Side-chain substitutions in a minibinder against a Hypocreales 5'-deoxynucleotidase

The starting design was a three-helix minibinder of 65 residues, set against a largely helical surface of a 5'-deoxynucleotidase from Hypocreales. Every structure and binding outcome here was computed rather than measured.

Target sequence: MGSQVNSPESVADHSYRMGMVAMFAPQELDQAKCMKMCLVHDIAESVVGDITPFSGVSRTEKGRREASTIAYISNRWSGPYTAEIEKLWHEFEAGETPEAQFAQDIDKIELLLQAVEYERESKKEKDLGEFMGVARKLRTEAGKAWANEILGDRERFWQGRQHLRGEHAQQGGLSEEMTKAHDAYYG

Starting design: MNVDLLLQRLYHYIERAVVKEEPTEETIEALERLEELIKEYKESGGKNDEYYADESFSTAMVVVR

Structure prediction before any mutation:
């Protein structure tokens, strides 16, 4: 337990941003449920501190440790909502409902936004086009549509400069040769 | 950009991806590398932001493969 991999401030900031994005959930989804899932999905790490994931952590063992943390938090907060918090956490982790799949897509959308933000702060000196390939992991139509908006804005930002497009990031793996060829071709 | 938050966010994202799939040697190595980067950045007193942001995104490329 000596590692300080996660901090409460970083978890809270991320969860809040996801919750804000979830306000734009498609009408066919339960928007409030998506927002709640985004807010609670990482709460275990904000409260207990870091757990080293390298000691042969299985999907089942990690789930058990985090479920124990959620139960601990729920017991410390008396109220009618502890069962809902635990249910939402488990639903997000399973990723089986449309709301959970959308919430997991928001997780990836937030990564894309951070990468684009870094490019903008670097004033086109850092090209994270390879990382934009994470958009291929999106599963919901809403997530894909939002990623297309983000990538479109990114192309407008790079207009007139050589840069990597994200669509090539997964088509056979990334390599320096592919990256350089892509830059030269689209320059 | 807050590099400490970026490092922790990328670490967390890969850790969750490992939970959803059987971990590969590459994802385990990425997590180990990110943990090293987090420790080094904290020990430096939060210096050399550009290096650590660059290294964190490069290391996290496993999520796009």
């Amino acid at each position: 337990m000596g590692s300080q991999v996660n901090s409460p401030e970083s978890v809270a900031d991320h969860s809040y941003r996801m919750g804000m994005v979830a306000m734009f959930a498609p009408q066919e989804l339960d928007q409030a449920k998506c927002m709640k899932m985004c807010l609670v999905h990482d709460i275990a790490e904000s409260v207990v501190g870091d757990i080293t994931p390298f000691s042969g952590v299985s999907r089942t063992e990690k789930g058990r440790r985090e479920a124990s943390t959620i139960a601990y938090i729920s017991n410390r907060w008396s109220g009618p909502y502890t069962a809902e918090i635990e249910k939402l956490w488990h639903e997000f982790e399973a990723g089986e409902t449309p709301e959970a799949q959308f919430a997991q897509d928001i997780d990836k959308i937030e990564l894309l936004l951070q990468a684009v933000e870094y490019e903008r702060e670097s004033k086109k000196e850092k090209d994270l086009g390879e990382f934009m390939g994470v958009a291929r992991k999106l599963r919901t139509e809403a997530g894909k549509a939002w990623a297309n908006e983000i990538l479109g804005d990114r192309e407008r930002f790079w207009q007139g400069r050589q840069h990597l497009r994200g669509e090539h990031a997964q088509q056979g793996g990334l390599s320096e040769e592919m990256t350089k060829a892509h830059d030269a071709y689209y320059g | 950009m807050n590099v400490d938050l970026l490092l922790q966010r990328l670490y967390h994202y890969i850790e969750r991806a490992v939970v959803k799939e059987e971990p590969t040697e590459e994802t385990i190595e990425a997590l180990e590398r990110l943990e090293e980067l987090i420790k080094e950045y904290k020990e430096s007193g939060g210096k050399n932001d550009e290096y650590y942001a660059d290294e964190s995104f490069s290391t996290a490329m496993v999520v796009v493969r």

The binder's first helix lay along a charged stretch, with Arg9, Glu15 and Arg16 pairing with target Glu110, Lys62 and Glu93, respectively. Its second helix touched target Val5 and Phe54, and its third covered a more hydrophobic patch around target Tyr118 and Phe131. Each trial was built on and compared with the current lead, initially this design.

The first trial put tyrosine in place of Leu10, which rested on target Phe131, and tryptophan in place of Glu35, which touched target Val5. With both, the modelled complex seemed far more loosely bound. No reliable pose emerged, and although either bulkier ring might have crowded the interface, their effects could not be separated.

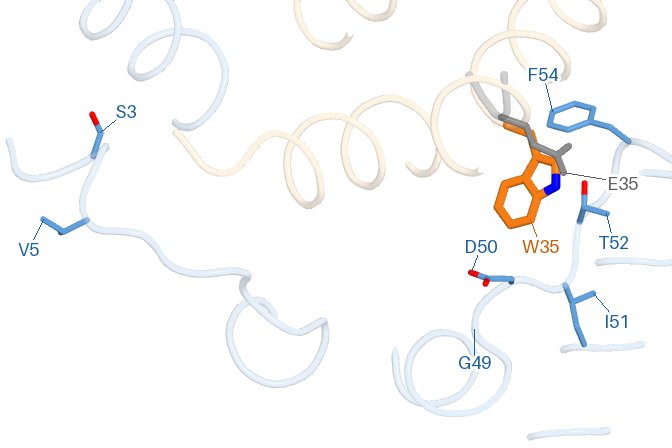
Tryptophan (orange) in place of binder Glu35 (gray), with target residues including Val5, Asp50 and Phe54 in blue. Dashes in these pictures mark polar contacts in a single prediction; the text goes by what most predictions agree on, which may be fewer bonds.

The second trial put alanine in place of Glu35, the neighbour of target Val5. The variant's predicted engagement faded sharply, and its placement was uncertain. Removing the side chain's reach and charge was enough to do harm, though the lone valine contact hardly explained why.

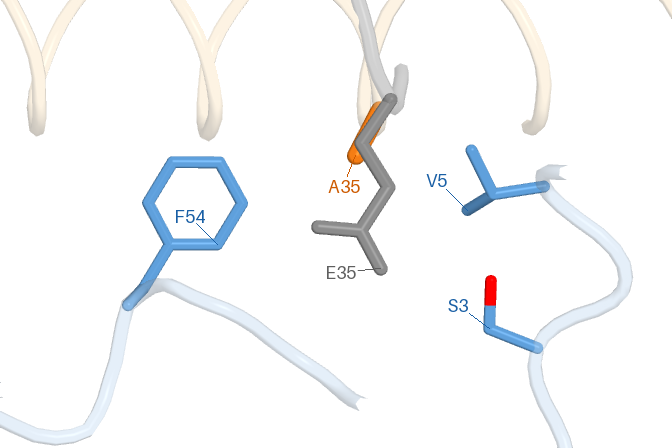
Alanine in place of binder Glu35, overlaid on the earlier pose with target Ser3, Val5 and Phe54.

The third trial combined isoleucine in place of Glu35 with asparagine in place of Gln8, which hydrogen-bonded to the backbone of target Val5 and touched target Asn6 and Ser10. Affinity was predicted to decrease greatly, with no dependable pose. The shorter amide may have fallen short of its partner, but losing the glutamate could have sufficed.

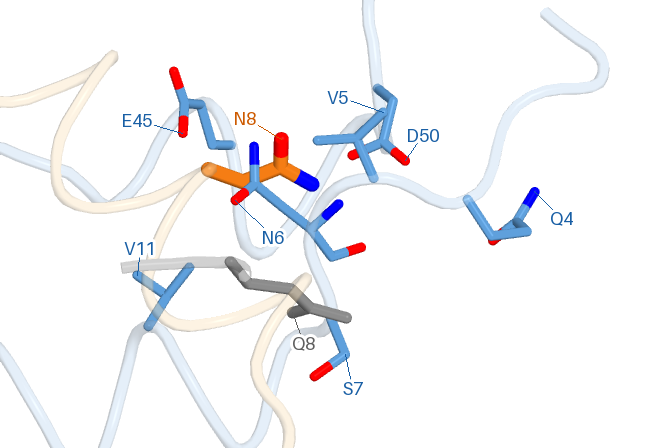
Asparagine in place of binder Gln8, overlaid on the earlier pose with target Val5, Asn6 and Ser7.

The fourth trial put methionine in place of Lys20, which sat near the like-charged target Arg139, and isoleucine in place of Phe57, which nestled among target Ala115, Tyr118, Leu128 and Phe131. With these, the computed complex seemed more loosely bound. The pose was unresolved, but losing the ring may have outweighed any relief of repulsion.

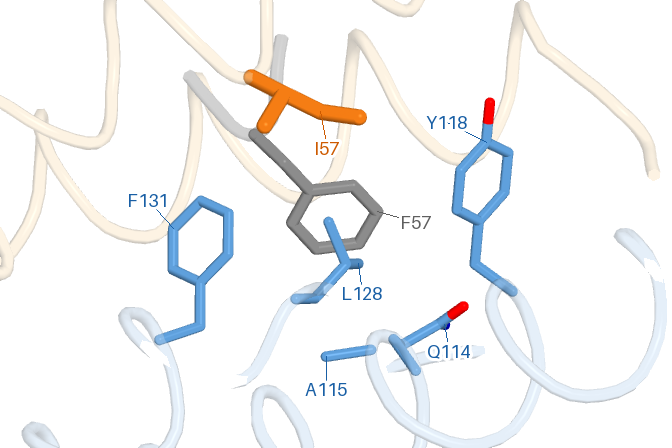
Isoleucine in place of binder Phe57, with target Ala115, Tyr118, Leu128 and Phe131.

The fifth trial put leucine in place of Glu32, which lay against target Phe54. Predicted engagement fell away steeply, leaving no trustworthy placement. Leucine would ordinarily suit an aromatic neighbour, so that contact did not explain the result.

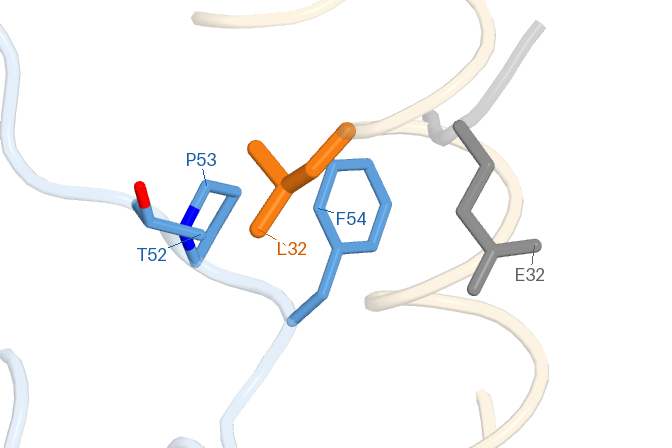
Leucine in place of binder Glu32, overlaid on the earlier pose with target Thr52, Pro53 and Phe54.

The sixth trial put valine in place of Phe57, in the patch around target Tyr118 and Phe131. Affinity was expected to decrease greatly. The binder found no convincing pose, plausibly because a short, branched side chain could not span the surface the ring had covered.

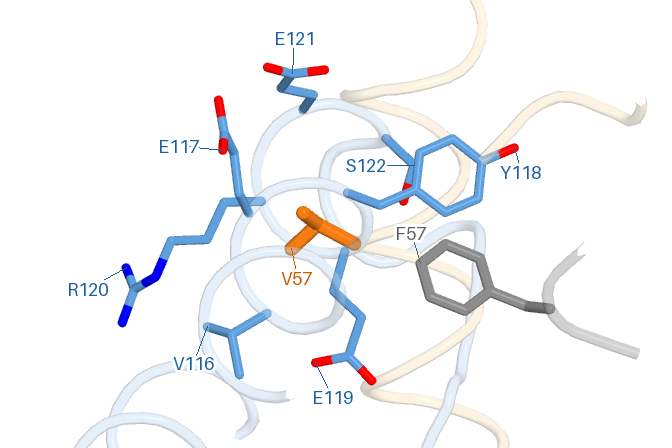
Valine in place of binder Phe57, overlaid on the earlier pose with target Val116 through Ser122.

The seventh trial put methionine in place of Leu34 and arginine in place of Ser58, where neither original residue touched the target consistently. With the pair, the modelled complex seemed more tightly bound, and it became the current lead. The new side chains made no lasting target contact either, but binder Val63 gained a backbone hydrogen bond to target Lys137. The benefit may have been indirect, through the way the helices settled, and neither substitution could be credited alone.

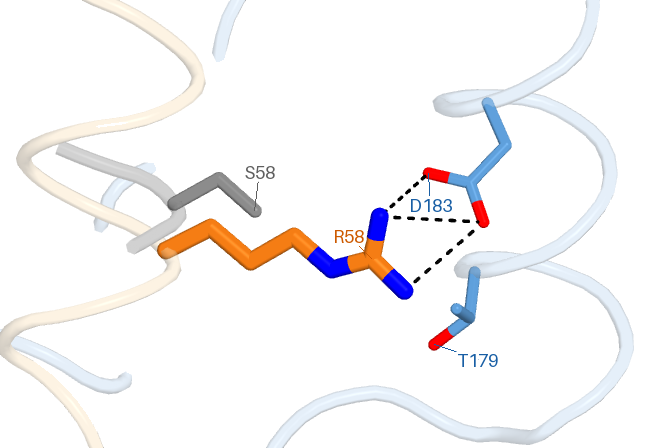
Arginine in place of binder Ser58, with target Thr179 and Asp183.

The eighth trial put histidine in place of Met1 and phenylalanine in place of Glu15. The methionine had touched target Tyr118 and made a backbone hydrogen bond to target Glu121, while the glutamate paired with target Lys62 near target Glu45. Predicted engagement faded severely, and no pose was reliable. Losing the salt bridge was one possible cause, disturbing the N-terminal contacts another.

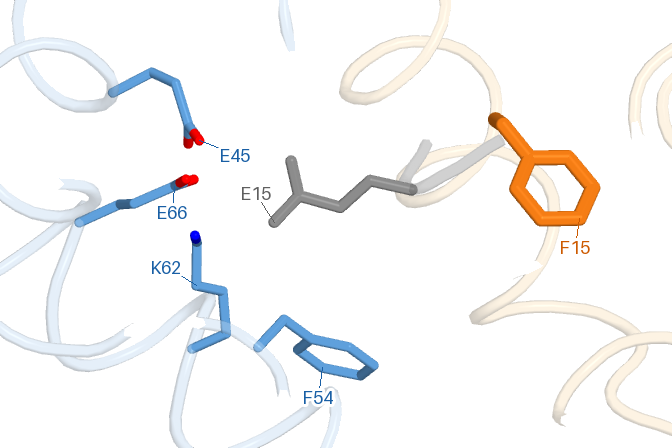
Phenylalanine in place of binder Glu15, overlaid on the earlier pose with target Glu45, Phe54, Lys62 and Glu66.

The ninth trial put tyrosine in place of Leu5, which touched target Ser10, and lysine in place of Leu31, which had no regular partner on the target. Affinity was predicted to increase, and both substitutions were carried forward. Tyr5 reached target Asp13, His14, Arg17, Glu110 and Gln114, hydrogen-bonding to the glutamate. Lys31 formed a salt bridge with target Asp50 and leaned on target Phe54. Each brought a polar group to polar neighbours, so either or both may have helped.

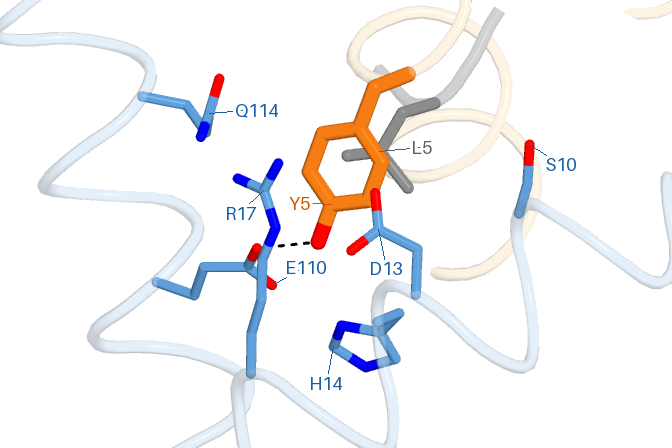
Tyrosine in place of binder Leu5, with target Ser10, Asp13, His14, Arg17, Glu110 and Gln114.

The tenth trial put glutamate in place of Val19, which touched target Lys62 and made a backbone hydrogen bond to target Arg59. With it, the computed complex seemed about as tightly bound, and the current lead stayed. Glu19 lay against target Arg59 without forming a salt bridge, while binder Lys20 lost its bridge to target Glu93. An acid beside basic residues apparently brought no net gain.

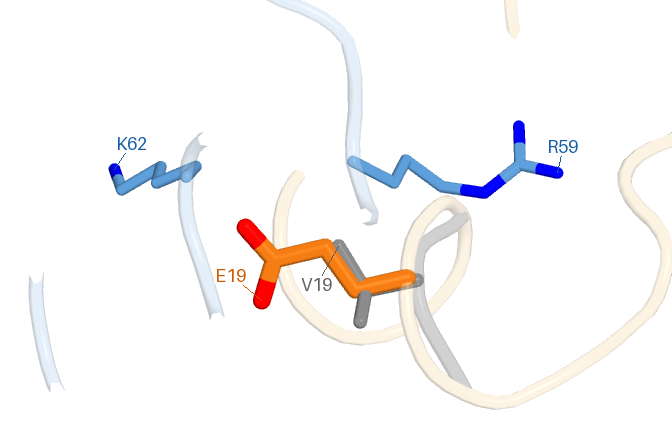
Glutamate in place of binder Val19, with the old binder overlaid on the new pose beside target Arg59 and Lys62.

The eleventh trial put phenylalanine in place of Tyr13, which sat on target Leu111 and Val134. Predicted engagement intensified, making this the current lead. The ring kept both contacts and added target Lys137. The pose shifted, bringing binder His12 against target Glu45 and costing binder Gln8 its hydrogen bonds to the target backbone. This greasy site probably preferred a ring with no hydroxyl to strip of water.

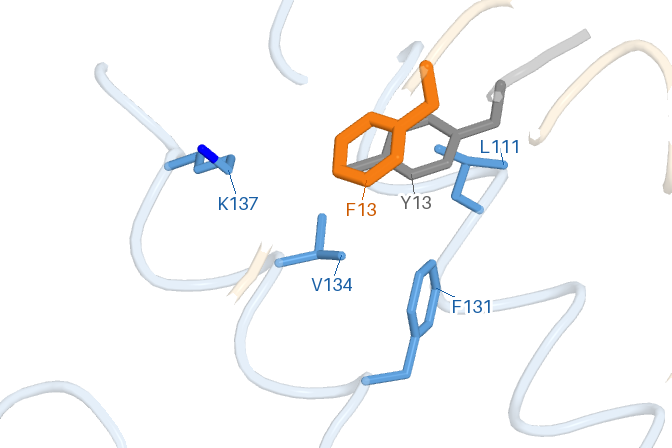
Phenylalanine in place of binder Tyr13, with target Leu111, Phe131, Val134 and Lys137.

The twelfth trial put isoleucine in place of Phe57, now on its own, where the ring still met target Ala115, Tyr118, Leu128 and Phe131. Affinity was expected to decrease. Ile57 no longer reached target Ala115, and binder Ala60 and Met61 lost touch with target Phe131 and Leu128, respectively. As with valine, hydrophobicity without the ring's reach seemed insufficient.

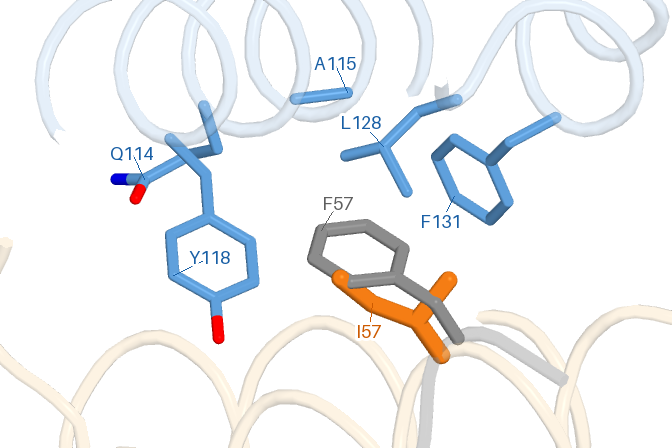
Isoleucine in place of binder Phe57, with target Gln114, Ala115, Tyr118, Leu128 and Phe131.

The thirteenth trial put serine in place of Asn2, which grazed target Ser10, and proline in place of Met61, which lay across target Leu128, Glu130 and Phe131. With these, the modelled complex seemed far more loosely bound and had no settled pose. Proline lacks the backbone hydrogen a helix needs and was the likelier cause, though it was not tested alone.

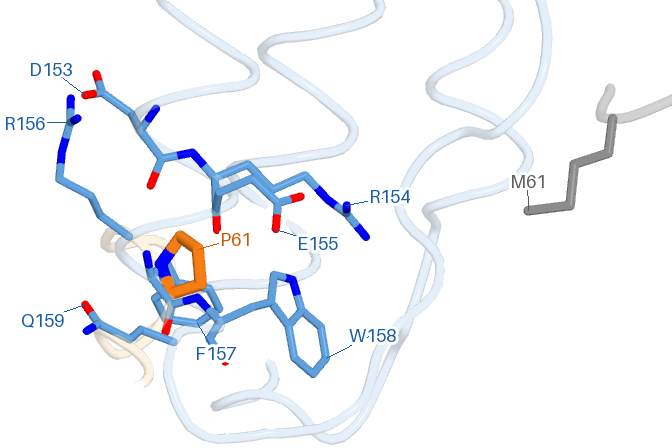
Proline in place of binder Met61, overlaid on the earlier pose with target Asp153 through Gln159.

The fourteenth trial put tyrosine back in place of Phe13, which touched target Leu111, Val134 and Lys137, and glutamate in place of Ala53, which abutted target Tyr118. Predicted engagement faded greatly. The binder took a different pose, with Tyr13 against target Leu113, Glu149, Ile150 and Asp153, and Glu53 just brushing target Lys137. Only Glu53 distinguished this variant from the previous lead, suggesting that a longer, charged side chain fitted poorly against target Tyr118.

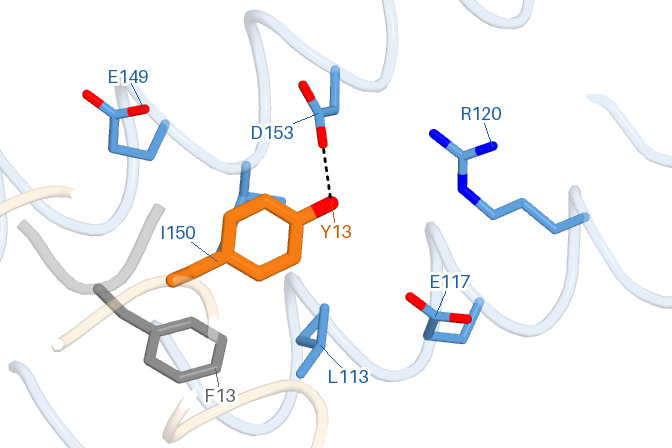
Tyrosine in place of binder Phe13, with the old binder overlaid on the new pose beside target Leu113, Glu149, Ile150 and Asp153.

The fifteenth trial put tryptophan in place of Val63, which only skimmed target Lys137. Affinity was predicted to decrease. In a shifted pose, Trp63 covered target Leu111, Val134 and Lys137, while binder Phe13 lost the latter two. The rings seemed to compete for one patch.

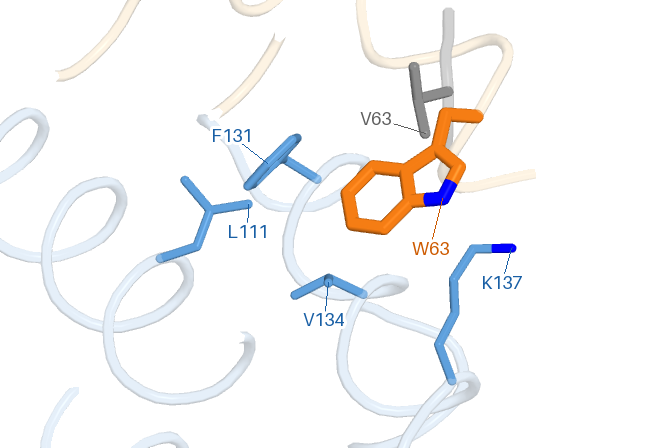
Tryptophan in place of binder Val63, with target Leu111, Phe131, Val134 and Lys137.

The sixteenth trial put histidine in place of Tyr5, which by then rested on target Asp13 and Glu110. With it, the computed complex seemed more loosely bound. The pose moved and His5 touched only target Ser10, as leucine had, suggesting that tyrosine's length mattered.

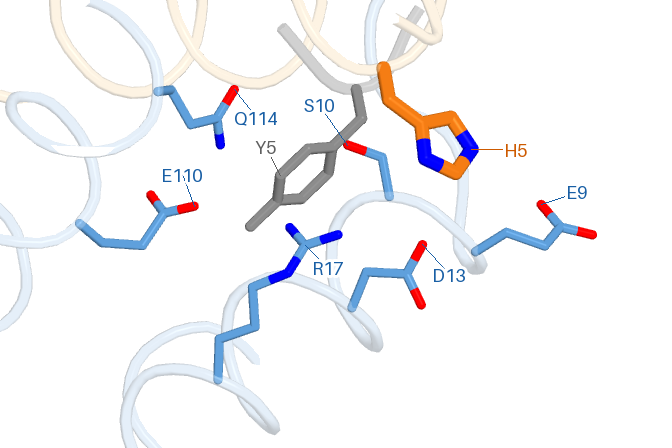
Histidine in place of binder Tyr5, with target Ser10, Asp13, Arg17 and Glu110.

The best design overall came from the eleventh trial and was predicted to bind far better than the start, with a confidently modelled interface. It carried Tyr5, Phe13, Lys31, Met34 and Arg58.

Final design: MNVDYLLQRLYHFIERAVVKEEPTEETIEAKERMEELIKEYKESGGKNDEYYADESFRTAMVVVR

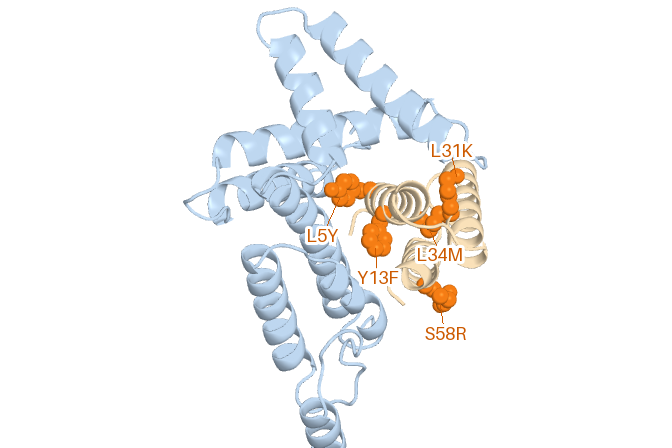
The whole final complex, with the target pale blue, the binder pale orange and side chains that differ from the start as orange spheres.

The predictions favored a binder with three well-fitted rings: Phe57 among target Ala115, Tyr118, Leu128 and Phe131, Phe13 on target Leu111 and Val134, and Tyr5 reaching target Asp13 and Glu110. Binder Leu10, Met61 and Val64 completed the hydrophobic cover of target Phe131, with a small Ala53 against target Tyr118. Complementary charges surrounded these, pairing binder Arg9 with target Asp107 and Glu110, binder Arg16 and Lys20 with target Glu93, binder Glu15 with target Lys62, and binder Glu50 and Asp54 with target Lys126.

On the binder, the predictions disfavored nonpolar replacements for Glu32 or Glu35, smaller side chains at positions 5 and 57, and a competing ring at 63. Less directly, from paired substitutions, they also argued against glutamate at 53 and proline within the third helix.